Researcher: The target is an AlpA family phage regulatory protein from Enterobacteriaceae. The site is mostly helical, with a few loop residues, and the binder is an antibody Fv.

Target sequence: MTLKTYPITGHARPRATADFLQISTVTLWRWEKNNPEFPKSIRISKRVSVYDAQEIRQWVKAQSAGLEEVV

Starting design: VH: QVQLVQSGAEVKKPGSSVKVSCKASGGTFSNYLIHWVRQAPGQGLEWMGEILRLLRMEDYNQRFKGRVTITADESTSTAYMELSSLRSEDTAVYYCARENLIDDSYVILIWGQGTLVTVSS VL: DIVMTQTPLSLSVTPGQPASISCRSSQSLVDIEGDTHLHWYLQKPGQSPQLLIYEVSNRLSGVPDRFSGSGSGTDFTLKISRVEAEDVGVYYCMQNTESGVTFGQGTKLEIK

Predicted structure:
């Protein structure tokens, strides 16, 4: 399995989402637990949770607002 | 070779605030998670919170009941920890530490030298 | 909070002899993906903590192979096969989960 590209739409597993954000999966889950505005995962089965990739990308864009763009 | 260099020791009165700085040199700062950990004299390590400057995200140990504020300044590659309403039990060495990616694992790897904060009347 | 309990709290070892430090967590440190978030640090006298072993058993590059970590679930062990003078200091286990970060109380290793 390759995690080189994070989806623009659809769903992604916690590992792929954490890799996109450049954090650990435990940090990802901690932010979800403790931050009301952080995107919530969706439990789709007993052992599987996913994030809406568009929601994650929108959150990143909102957090990056005001940062000077660097090429 | 990344180094974290912290501000110097401070002596504070009860009820006041302290702001400890942690400057990253020799590498990038904003895309790495920075943690704050303290150690009272003769005691163990206690996690205070974390910040990722790039995503403007902070998280705190609830045991500090909103007394801690962690910030960062990208232009100076410096993280800050401010602890308010100081008490004698806040006397400790305060460390900043940075995560690194090692073999697909994020681990707390790089530590500052520590900053002694003494709270006494 | 996840409580991390280390035993013993103090250890006096003859050079060349083995040492063993136990760390127990109040809850499983295994996440839904099967990774275990237990790490070991050494704080040498007068120094900041330094990472030795991450995720139970992975030795950081540059850490001597006389250090090894093992365990699962809630019970973990750090072993030093042959203690040397440079190994003196305080050893901490640390967990990092969605519940936050907590450390064990520390185990002070001395040479007798």
């Amino acid at each position: 399995m390759t995690l080189k590209t994070y989806p623009i739409t659809g769903h992604a597993r916690p590992r792929a989402t954490a890799d996109f954000l450049q954090i650990s999966t435990v940090t990802l889950w901690r932010w979800e637990k403790n931050n009301p505005e952080f995107p919530k995962s969706i439990r789709i089965s007993k052992r599987v949770s996913v994030y809406d990739a568009q929601e994650i990308r929108q959150w990143v864009k909102a957090q990056s607002a005001g940062l000077e763009e660097v090429v | 070779q990344v180094q974290l260099v912290q501000s110097g020791a401070e002596v504070k009165k009860p009820g006041s605030s302290v702001k400890v700085s942690c400057k990253a040199s020799g590498g990038t700062f904003s895309n790495y998670l920075i943690h704050w950990v303290r150690q009272a004299p003769g005691q163990g390590l206690e996690w205070m919170g974390e910040i990722l400057r790039l995503l403007r995200m902070e998280d705190y140990n609830q045991r500090f009941k909103g007394r801690v504020t962690i910030t960062a300044d990208e232009s100076t590659s410096t993280a800050y920890m401010e602890l308010s309403s100081l008490r004698s039990e806040d006397t400790a060495v305060y460390y900043c530490a940075r995560e690194n990616l090692i073999d697909d694992s994020y681990v707390i790897l790089i530590w500052g030298q520590g900053t002694l904060v003494t709270v006494s009347s | 909070d996840i409580v991390m309990t280390q035993t013993p709290l103090s250890l006096s070892v003859t050079p060349g002899q083995p040492a063993s430090i136990s760390c127990r967590s109040s809850q499983s440190l295994v996440d839904i993906e099967g990774d275990t978030h237990l790490h070991w640090y050494l704080q040498k006298p007068g120094q900041s903590p330094q990472l030795l072993i991450y995720e139970v058993s992975n030795r950081l590059s540059g850490v001597p192979d006389r250090f090894s970590g093992s365990g699962s679930g809630t019970d973990f062990t750090l072993k030093i096969s042959r203690v040397e003078a440079e190994d003196v200091g305080v050893y901490y286990c640390m967990q990092n989960t969605e519940s936050g970060v907590t450390f064990g109380q520390g185990t002070k290793l001395e040479i007798k």

Modeller: Every structure and outcome here is a computed prediction, untested by experiment. Numbering is sequential along each chain, not an antibody scheme. Initially, heavy-chain CDR-H2 covers a hydrophobic patch around target W31, while light-chain loops meet target R15, W29 and R30.

Researcher: The first candidate is heavy-chain L101K + light-chain V30E. Neither original residue keeps contact with the target. What is the net effect on binding?

Modeller: A predicted net gain, so both edits carry forward. Heavy-chain K101 grazes target D19, while light-chain E30 makes no lasting contact. Attraction between lysine and aspartate may help, but neither edit can be credited alone.

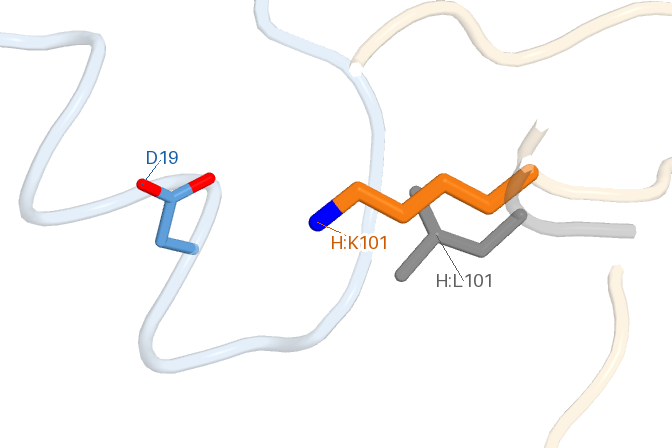
Heavy-chain L101K near target D19, with the old side chain gray, the new one orange and target residues blue. In every panel, a dashed line is a polar contact in that particular model; a bond that most other predictions lack is treated as absent in the text.

Researcher: Light-chain V101 just brushes target R30. Would binding be better or worse after V101E?

Modeller: Far worse than the best design so far, by prediction, with no reliable bound arrangement. An acid near arginine looks attractive, but burying a charge here may cost more than it returns.

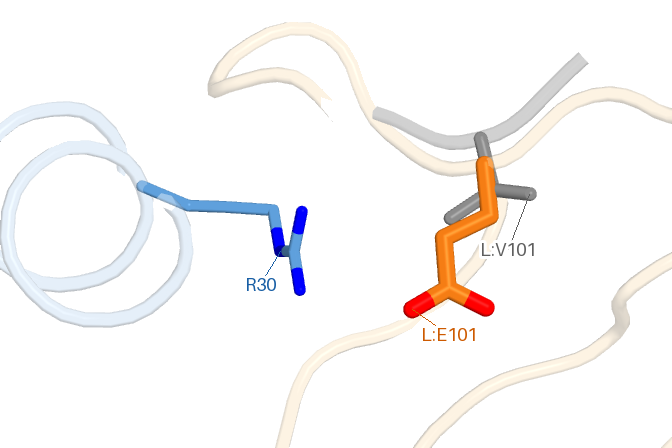
Light-chain V101E beside target R30.

Researcher: Take heavy-chain L55G + L109A + light-chain E98V. Heavy-chain L55 nestles against target L21, W31, W59 and V60, and its backbone hydrogen-bonds to Q63. Heavy-chain L109 has no lasting target contact; light-chain E98 lies against target W29 and R30. Does this bind more tightly or more loosely?

Modeller: More loosely, as modelled. The glycine only skims target Q63 and L67, the alanine stays out of contact, and the valine keeps just W29. Heavy-chain L33 gains packing against target T27 and W31. Emptying the hydrophobic patch is a plausible cause, though not isolated.

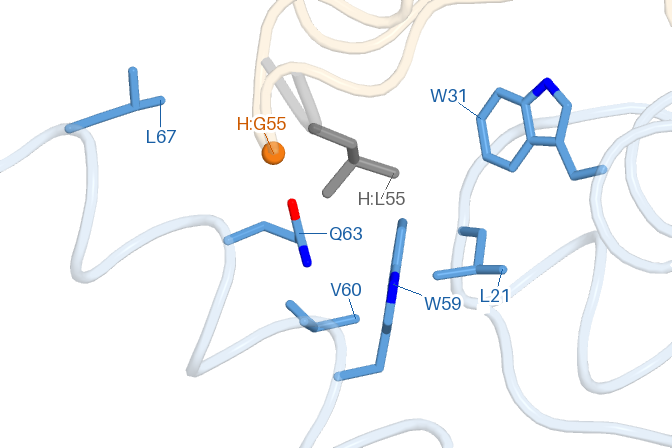
Heavy-chain L55G among target L21, W31, W59, V60 and Q63.

Researcher: Light-chain E33 rests against target R15 and forms a salt bridge with it. Is E33Q a stronger binder than the best design so far, or a weaker one?

Modeller: Neither; predicted binding is equivalent, and the edit is not kept. Glutamine hydrogen-bonds to target T25 and leans on W29, which may offset the lost charge pair.

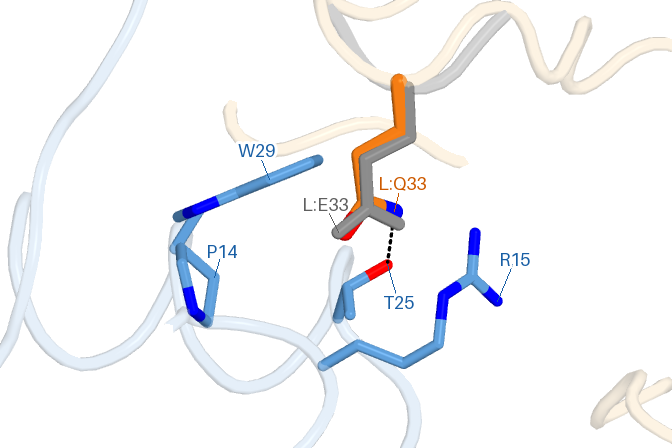
Light-chain E33Q with target R15, T25 and W29.

Researcher: Heavy-chain L33 grazes target T27 and W31, while heavy-chain D59 packs against and hydrogen-bonds to target N34. Which way does L33H + D59N shift affinity?

Modeller: Sharply downward, in the prediction, with no dependable placement of the antibody. A polar ring near target W31 or lost negative charge near R30 could be responsible; this pair cannot separate them.

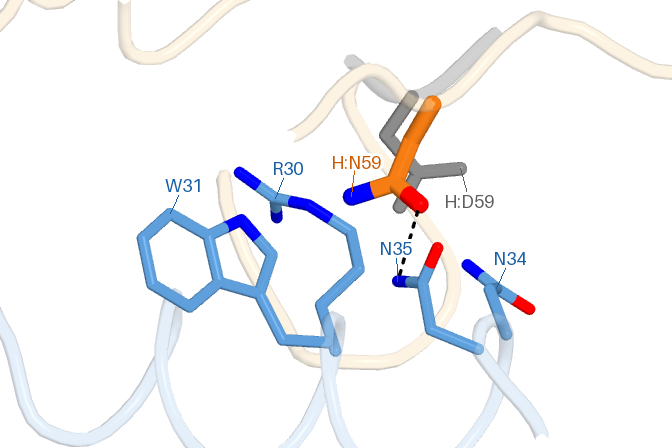
Heavy-chain D59N with target R30, W31, N34 and N35.

Researcher: Consider heavy-chain R56I + light-chain E33W + T97I. The arginine lies against target L67, the glutamate pairs with target R15, and the threonine's backbone hydrogen-bonds to target R30. What is the net effect?

Modeller: A large predicted loss, leaving the complex too uncertain to read contacts from. Replacing polar side chains with hydrophobic ones may suit this charged surface poorly, but no single edit is isolated.

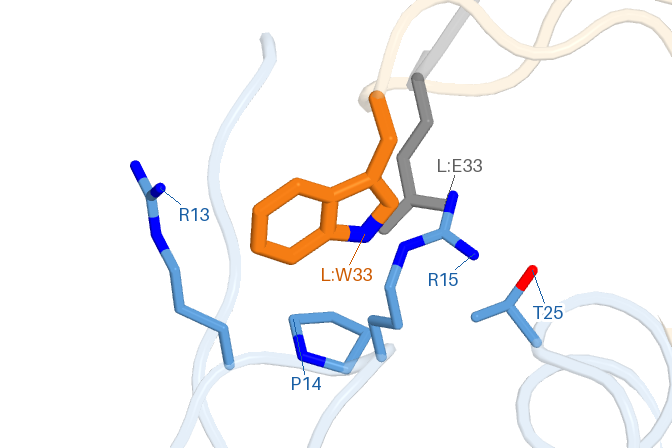
Light-chain E33W near target R13, P14, R15 and T25.

Researcher: Heavy-chain L55 fills the hydrophobic patch, light-chain I32 leans on target W29, and light-chain V101 brushes target R30. Is binding better or worse after heavy-chain L55D + light-chain I32E + V101I?

Modeller: Worse, as computed. The aspartate holds no contact, the glutamate only grazes target W29, and the new isoleucine still brushes R30. Heavy-chain M57 loses target N35, although heavy-chain L33 and L54 gain packing. Acids are probably poor substitutes against these nonpolar surfaces.

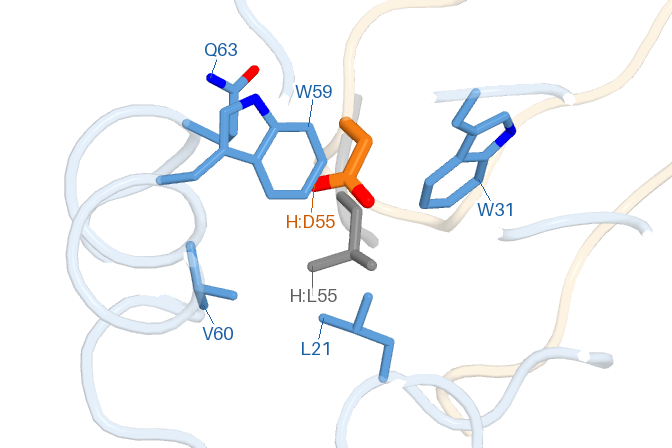
Heavy-chain L55D among target L21, W31, W59 and V60.

Researcher: Now heavy-chain M57Y + E99K + light-chain E33Q. The methionine sits against target W31, N35 and W59, heavy-chain E99 skims target T27, and light-chain E33 pairs with target R15. Tighter or looser?

Modeller: Much looser, by prediction, with no trustworthy binding position. Light-chain E33Q is neutral alone, so suspicion falls on the heavy-chain edits: a rigid ring replacing flexible methionine, a charge reversal, or both.

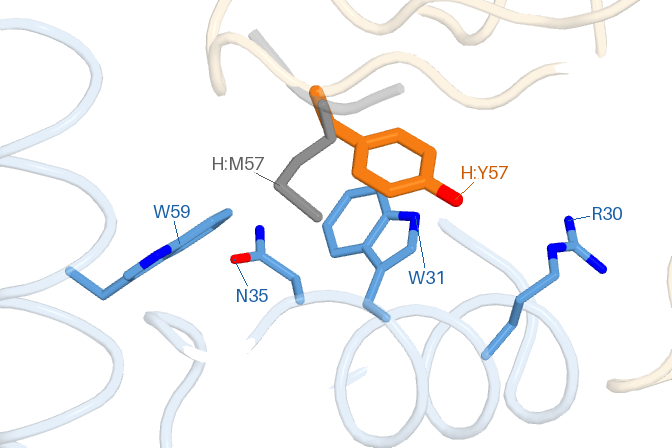
Heavy-chain M57Y with target W31, N35 and W59.

Researcher: Heavy-chain K101 grazes target D19, while light-chain E33 and T97 bond to target R15 and R30 respectively. Is heavy-chain K101R + light-chain E33Y + T97I stronger or weaker?

Modeller: A far weaker binder is predicted, and its contacts cannot be assigned. Light-chain T97I recurs from another large loss, but both candidates also put an aromatic ring at light-chain position 33, so the cause stays ambiguous.

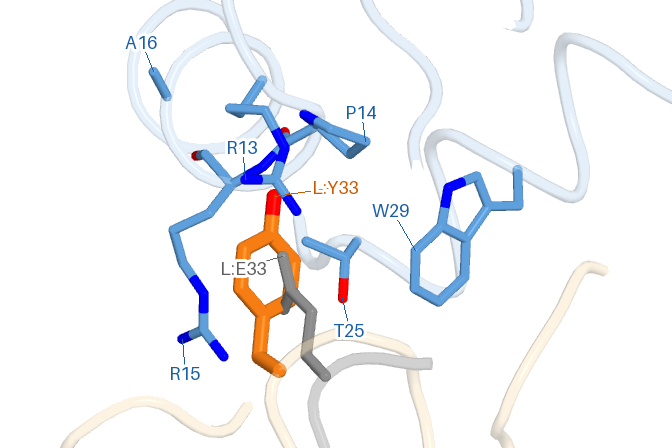
Light-chain E33Y, overlaid on the earlier design's pose, near target R13, R15 and W29.

Researcher: Heavy-chain H35 brushes target R30, light-chain T97 bonds to it through the backbone, and light-chain E98 lies against target W29 and R30. Which way does heavy-chain H35Q + light-chain T97E + E98I move affinity?

Modeller: Downward; predicted affinity drops steeply, and no convincing complex emerges. All these edits surround target R30, so they may disrupt how it is held.

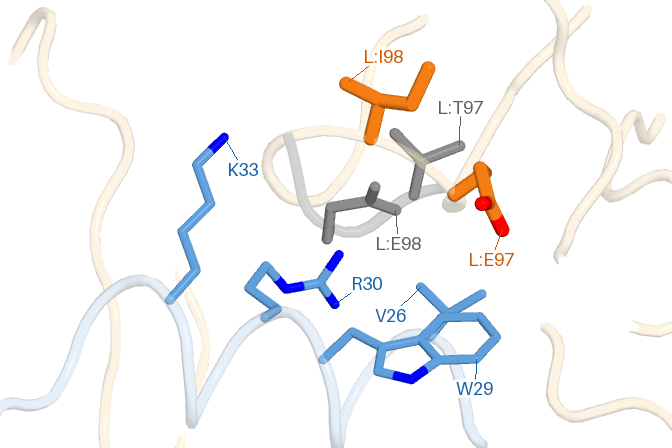
Light-chain T97E + E98I, overlaid on the earlier design's pose, near target V26, W29, R30 and K33.

Researcher: What is the net effect of light-chain T97E alone, given the threonine's backbone hydrogen bond to target R30?

Modeller: A large net loss in predicted binding, with no reliable placement. This edit suffices without the other two. Since the bond uses backbone, threonine may instead matter for the loop's shape or fit, which would also agree with the isoleucine candidates.

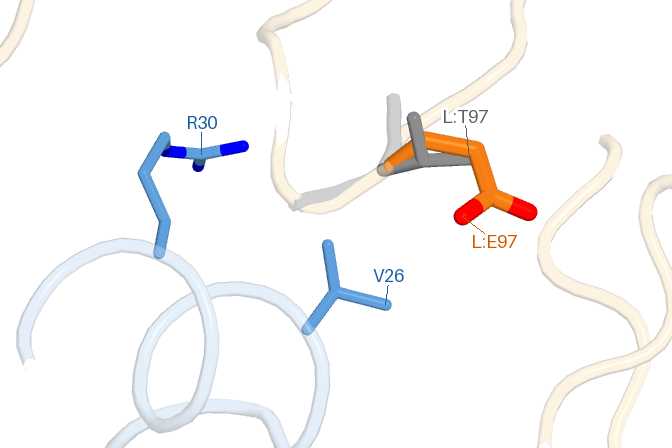
Light-chain T97E beside target V26 and R30.

Researcher: Heavy-chain E50 forms a salt bridge with target R30. Would E50W bind better or worse?

Modeller: Neither; modelled binding is similar, so glutamate stays. Tryptophan settles against target T27 and W31, while R30 gains a salt bridge from heavy-chain D59 and a backbone hydrogen bond from light-chain E98. Heavy-chain L52 and L55 lose target W31, and L55 loses its bond to target Q63. The gains and losses seem to cancel.

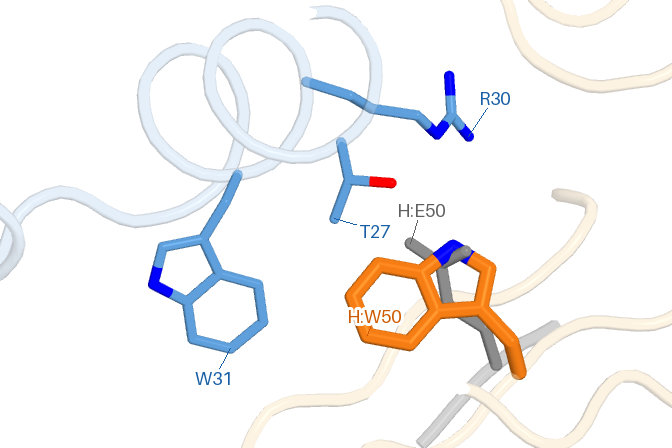
Heavy-chain E50W with target T27, R30 and W31.

Researcher: Heavy-chain M57 nestles against target W31, N35 and W59. Does M57R bind more tightly or more loosely than the best design so far?

Modeller: Far more loosely, as computed, with no dependable bound structure. Taken with the tyrosine candidate, this suggests that the space by the tryptophans suits a flexible nonpolar side chain of modest size.

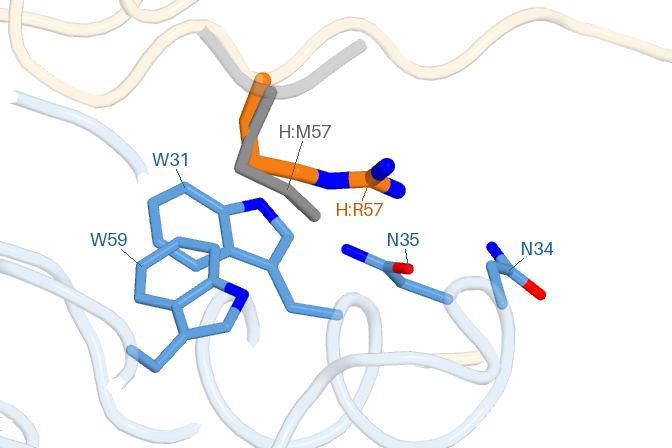
Heavy-chain M57R with target W31, N34, N35 and W59.

Researcher: Take heavy-chain L52M + L54D + light-chain E98P. Heavy-chain L52 rests on target W31, heavy-chain L54 skims target L67, and light-chain E98 lies against target W29 and R30. Stronger or weaker?

Modeller: A stronger predicted binder, so all three edits carry forward. Methionine keeps target W31, aspartate grazes Q63, S64 and L67, and proline keeps W29 and R30. Heavy-chain N31 and R56 gain hydrogen bonds to target Q22 and Q63 respectively, and heavy-chain L33 packs against target T27, though light-chain E33 loses its salt bridge to target R15. Proline may stiffen its loop and methionine may fit more snugly, but their shares are unknown.

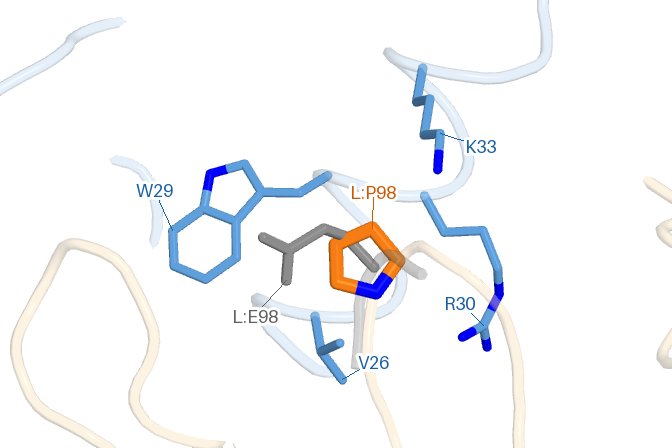
Light-chain E98P with target V26, W29, R30 and K33.

Researcher: Heavy-chain R53 now lies against target L67. Which way does R53V shift affinity?

Modeller: Downward, by prediction. Valine holds no target contact, the new hydrogen bonds to target Q22 and Q63 disappear, and light-chain E33 loses target P14 while regaining its R15 salt bridge. Arginine's long side chain may help seat the loop where valine cannot reach.

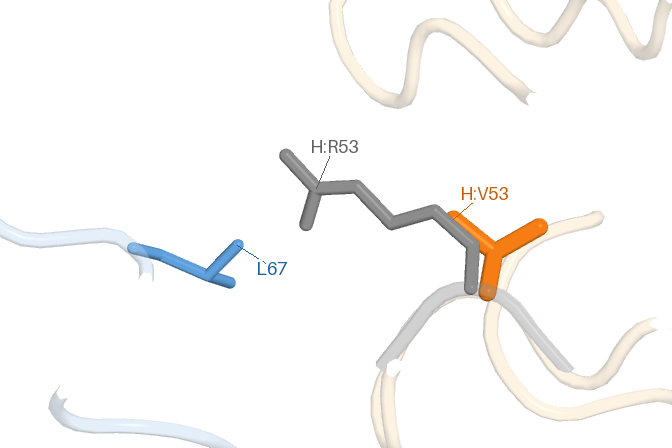
Heavy-chain R53V beside target L67.

Researcher: Heavy-chain F29 has no persistent contact with the target. What is the net effect of F29I?

Modeller: A net gain in computed binding, making this the best design so far. Isoleucine makes no lasting contact either, so the contacts do not explain the gain.

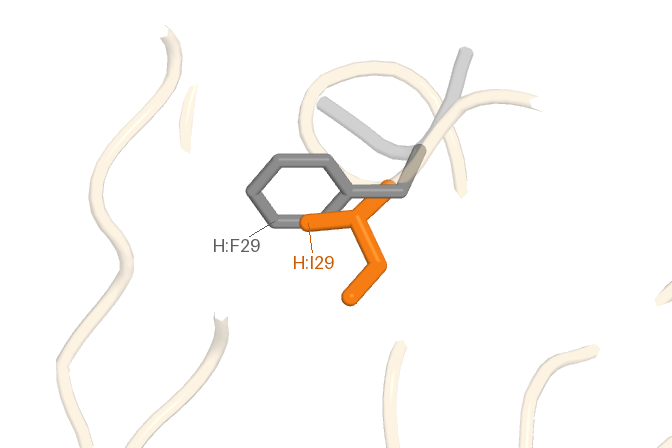
Heavy-chain F29I, with no target residue close enough to draw.

Researcher: Heavy-chain N100 also lacks a regular target partner. Better or worse after N100D?

Modeller: Neither; expected binding is similar, and the edit is not kept. Aspartate also finds no partner, which may be why the added charge matters little.

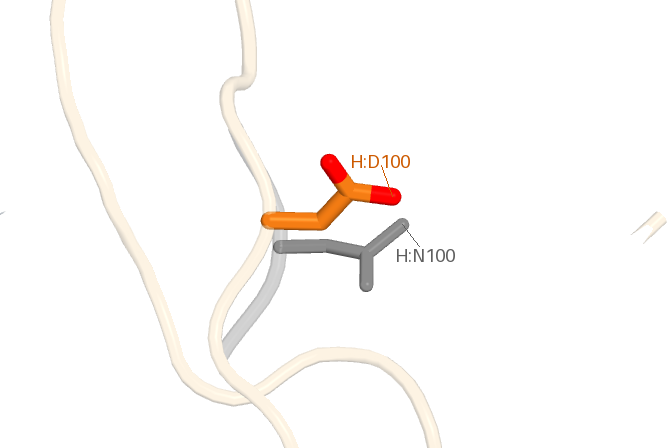
Heavy-chain N100D, with no target residue near enough to show.

Researcher: Heavy-chain E50 pairs with target R30, while heavy-chain E58 has no lasting target contact. Does E50D + E58D bind more tightly or more loosely?

Modeller: Neither; it is predicted to bind about as well, and is not adopted. Heavy-chain D50 keeps the salt bridge, suggesting a shorter acid suffices, and D58 stays uninvolved. Heavy-chain D59 loses its hydrogen bond to target N34, and light-chain I32 and E33 lose target W29, at little apparent cost.

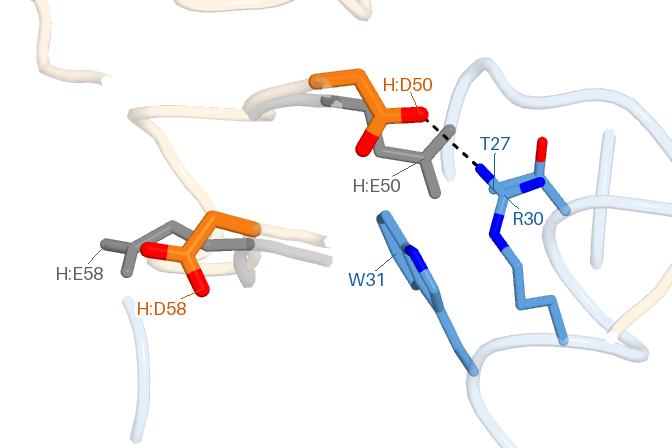
Heavy-chain E50D + E58D with target T27, R30 and W31.

Researcher: Which design is best overall?

Modeller: The one carrying heavy-chain F29I + L52M + L54D + L101K and light-chain V30E + E98P. It is predicted to bind far better than the start, with moderate confidence in its interface.

Final design: VH: QVQLVQSGAEVKKPGSSVKVSCKASGGTISNYLIHWVRQAPGQGLEWMGEIMRDLRMEDYNQRFKGRVTITADESTSTAYMELSSLRSEDTAVYYCARENKIDDSYVILIWGQGTLVTVSS VL: DIVMTQTPLSLSVTPGQPASISCRSSQSLEDIEGDTHLHWYLQKPGQSPQLLIYEVSNRLSGVPDRFSGSGSGTDFTLKISRVEAEDVGVYYCMQNTPSGVTFGQGTKLEIK

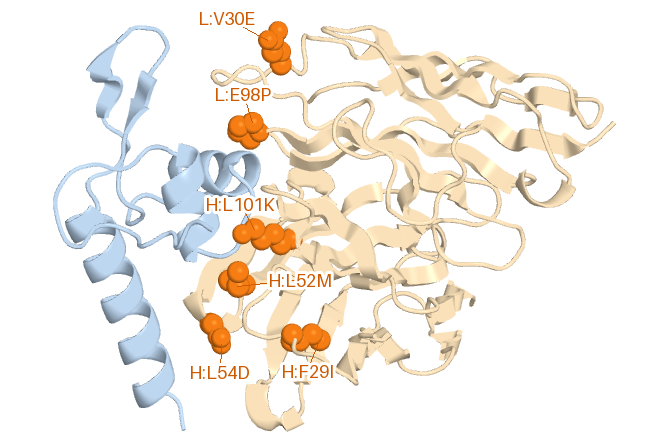
The whole final complex, target pale blue and binder pale orange, with side chains that differ from the start as orange spheres.

Researcher: What does this target want from a binder?

Modeller: The predictions favor nonpolar side chains over the patch of target L21, W31, W59 and V60, supplied by heavy-chain M52, L55 and M57. Beside them, long heavy-chain R53 and R56 reach target L67, with R56 also bonding to the backbone of target Q63.

Target R30 is held by heavy-chain E50, light-chain N96 and the backbone of light-chain T97, where threonine is favored. Light-chain I32 and P98 cover target W29. Complementary charges complete the final model: heavy-chain K101 pairs with target D19, and light-chain E33 and D35 with target R15. Some salt bridges look negotiable, since heavy-chain E50W and light-chain E33Q change little.

The predictions disfavor glutamate at light-chain 97 or 101, arginine at heavy-chain 57 and valine at heavy-chain 53. With less certainty, because those edits come in combinations, they also argue against glycine or aspartate in place of heavy-chain L55.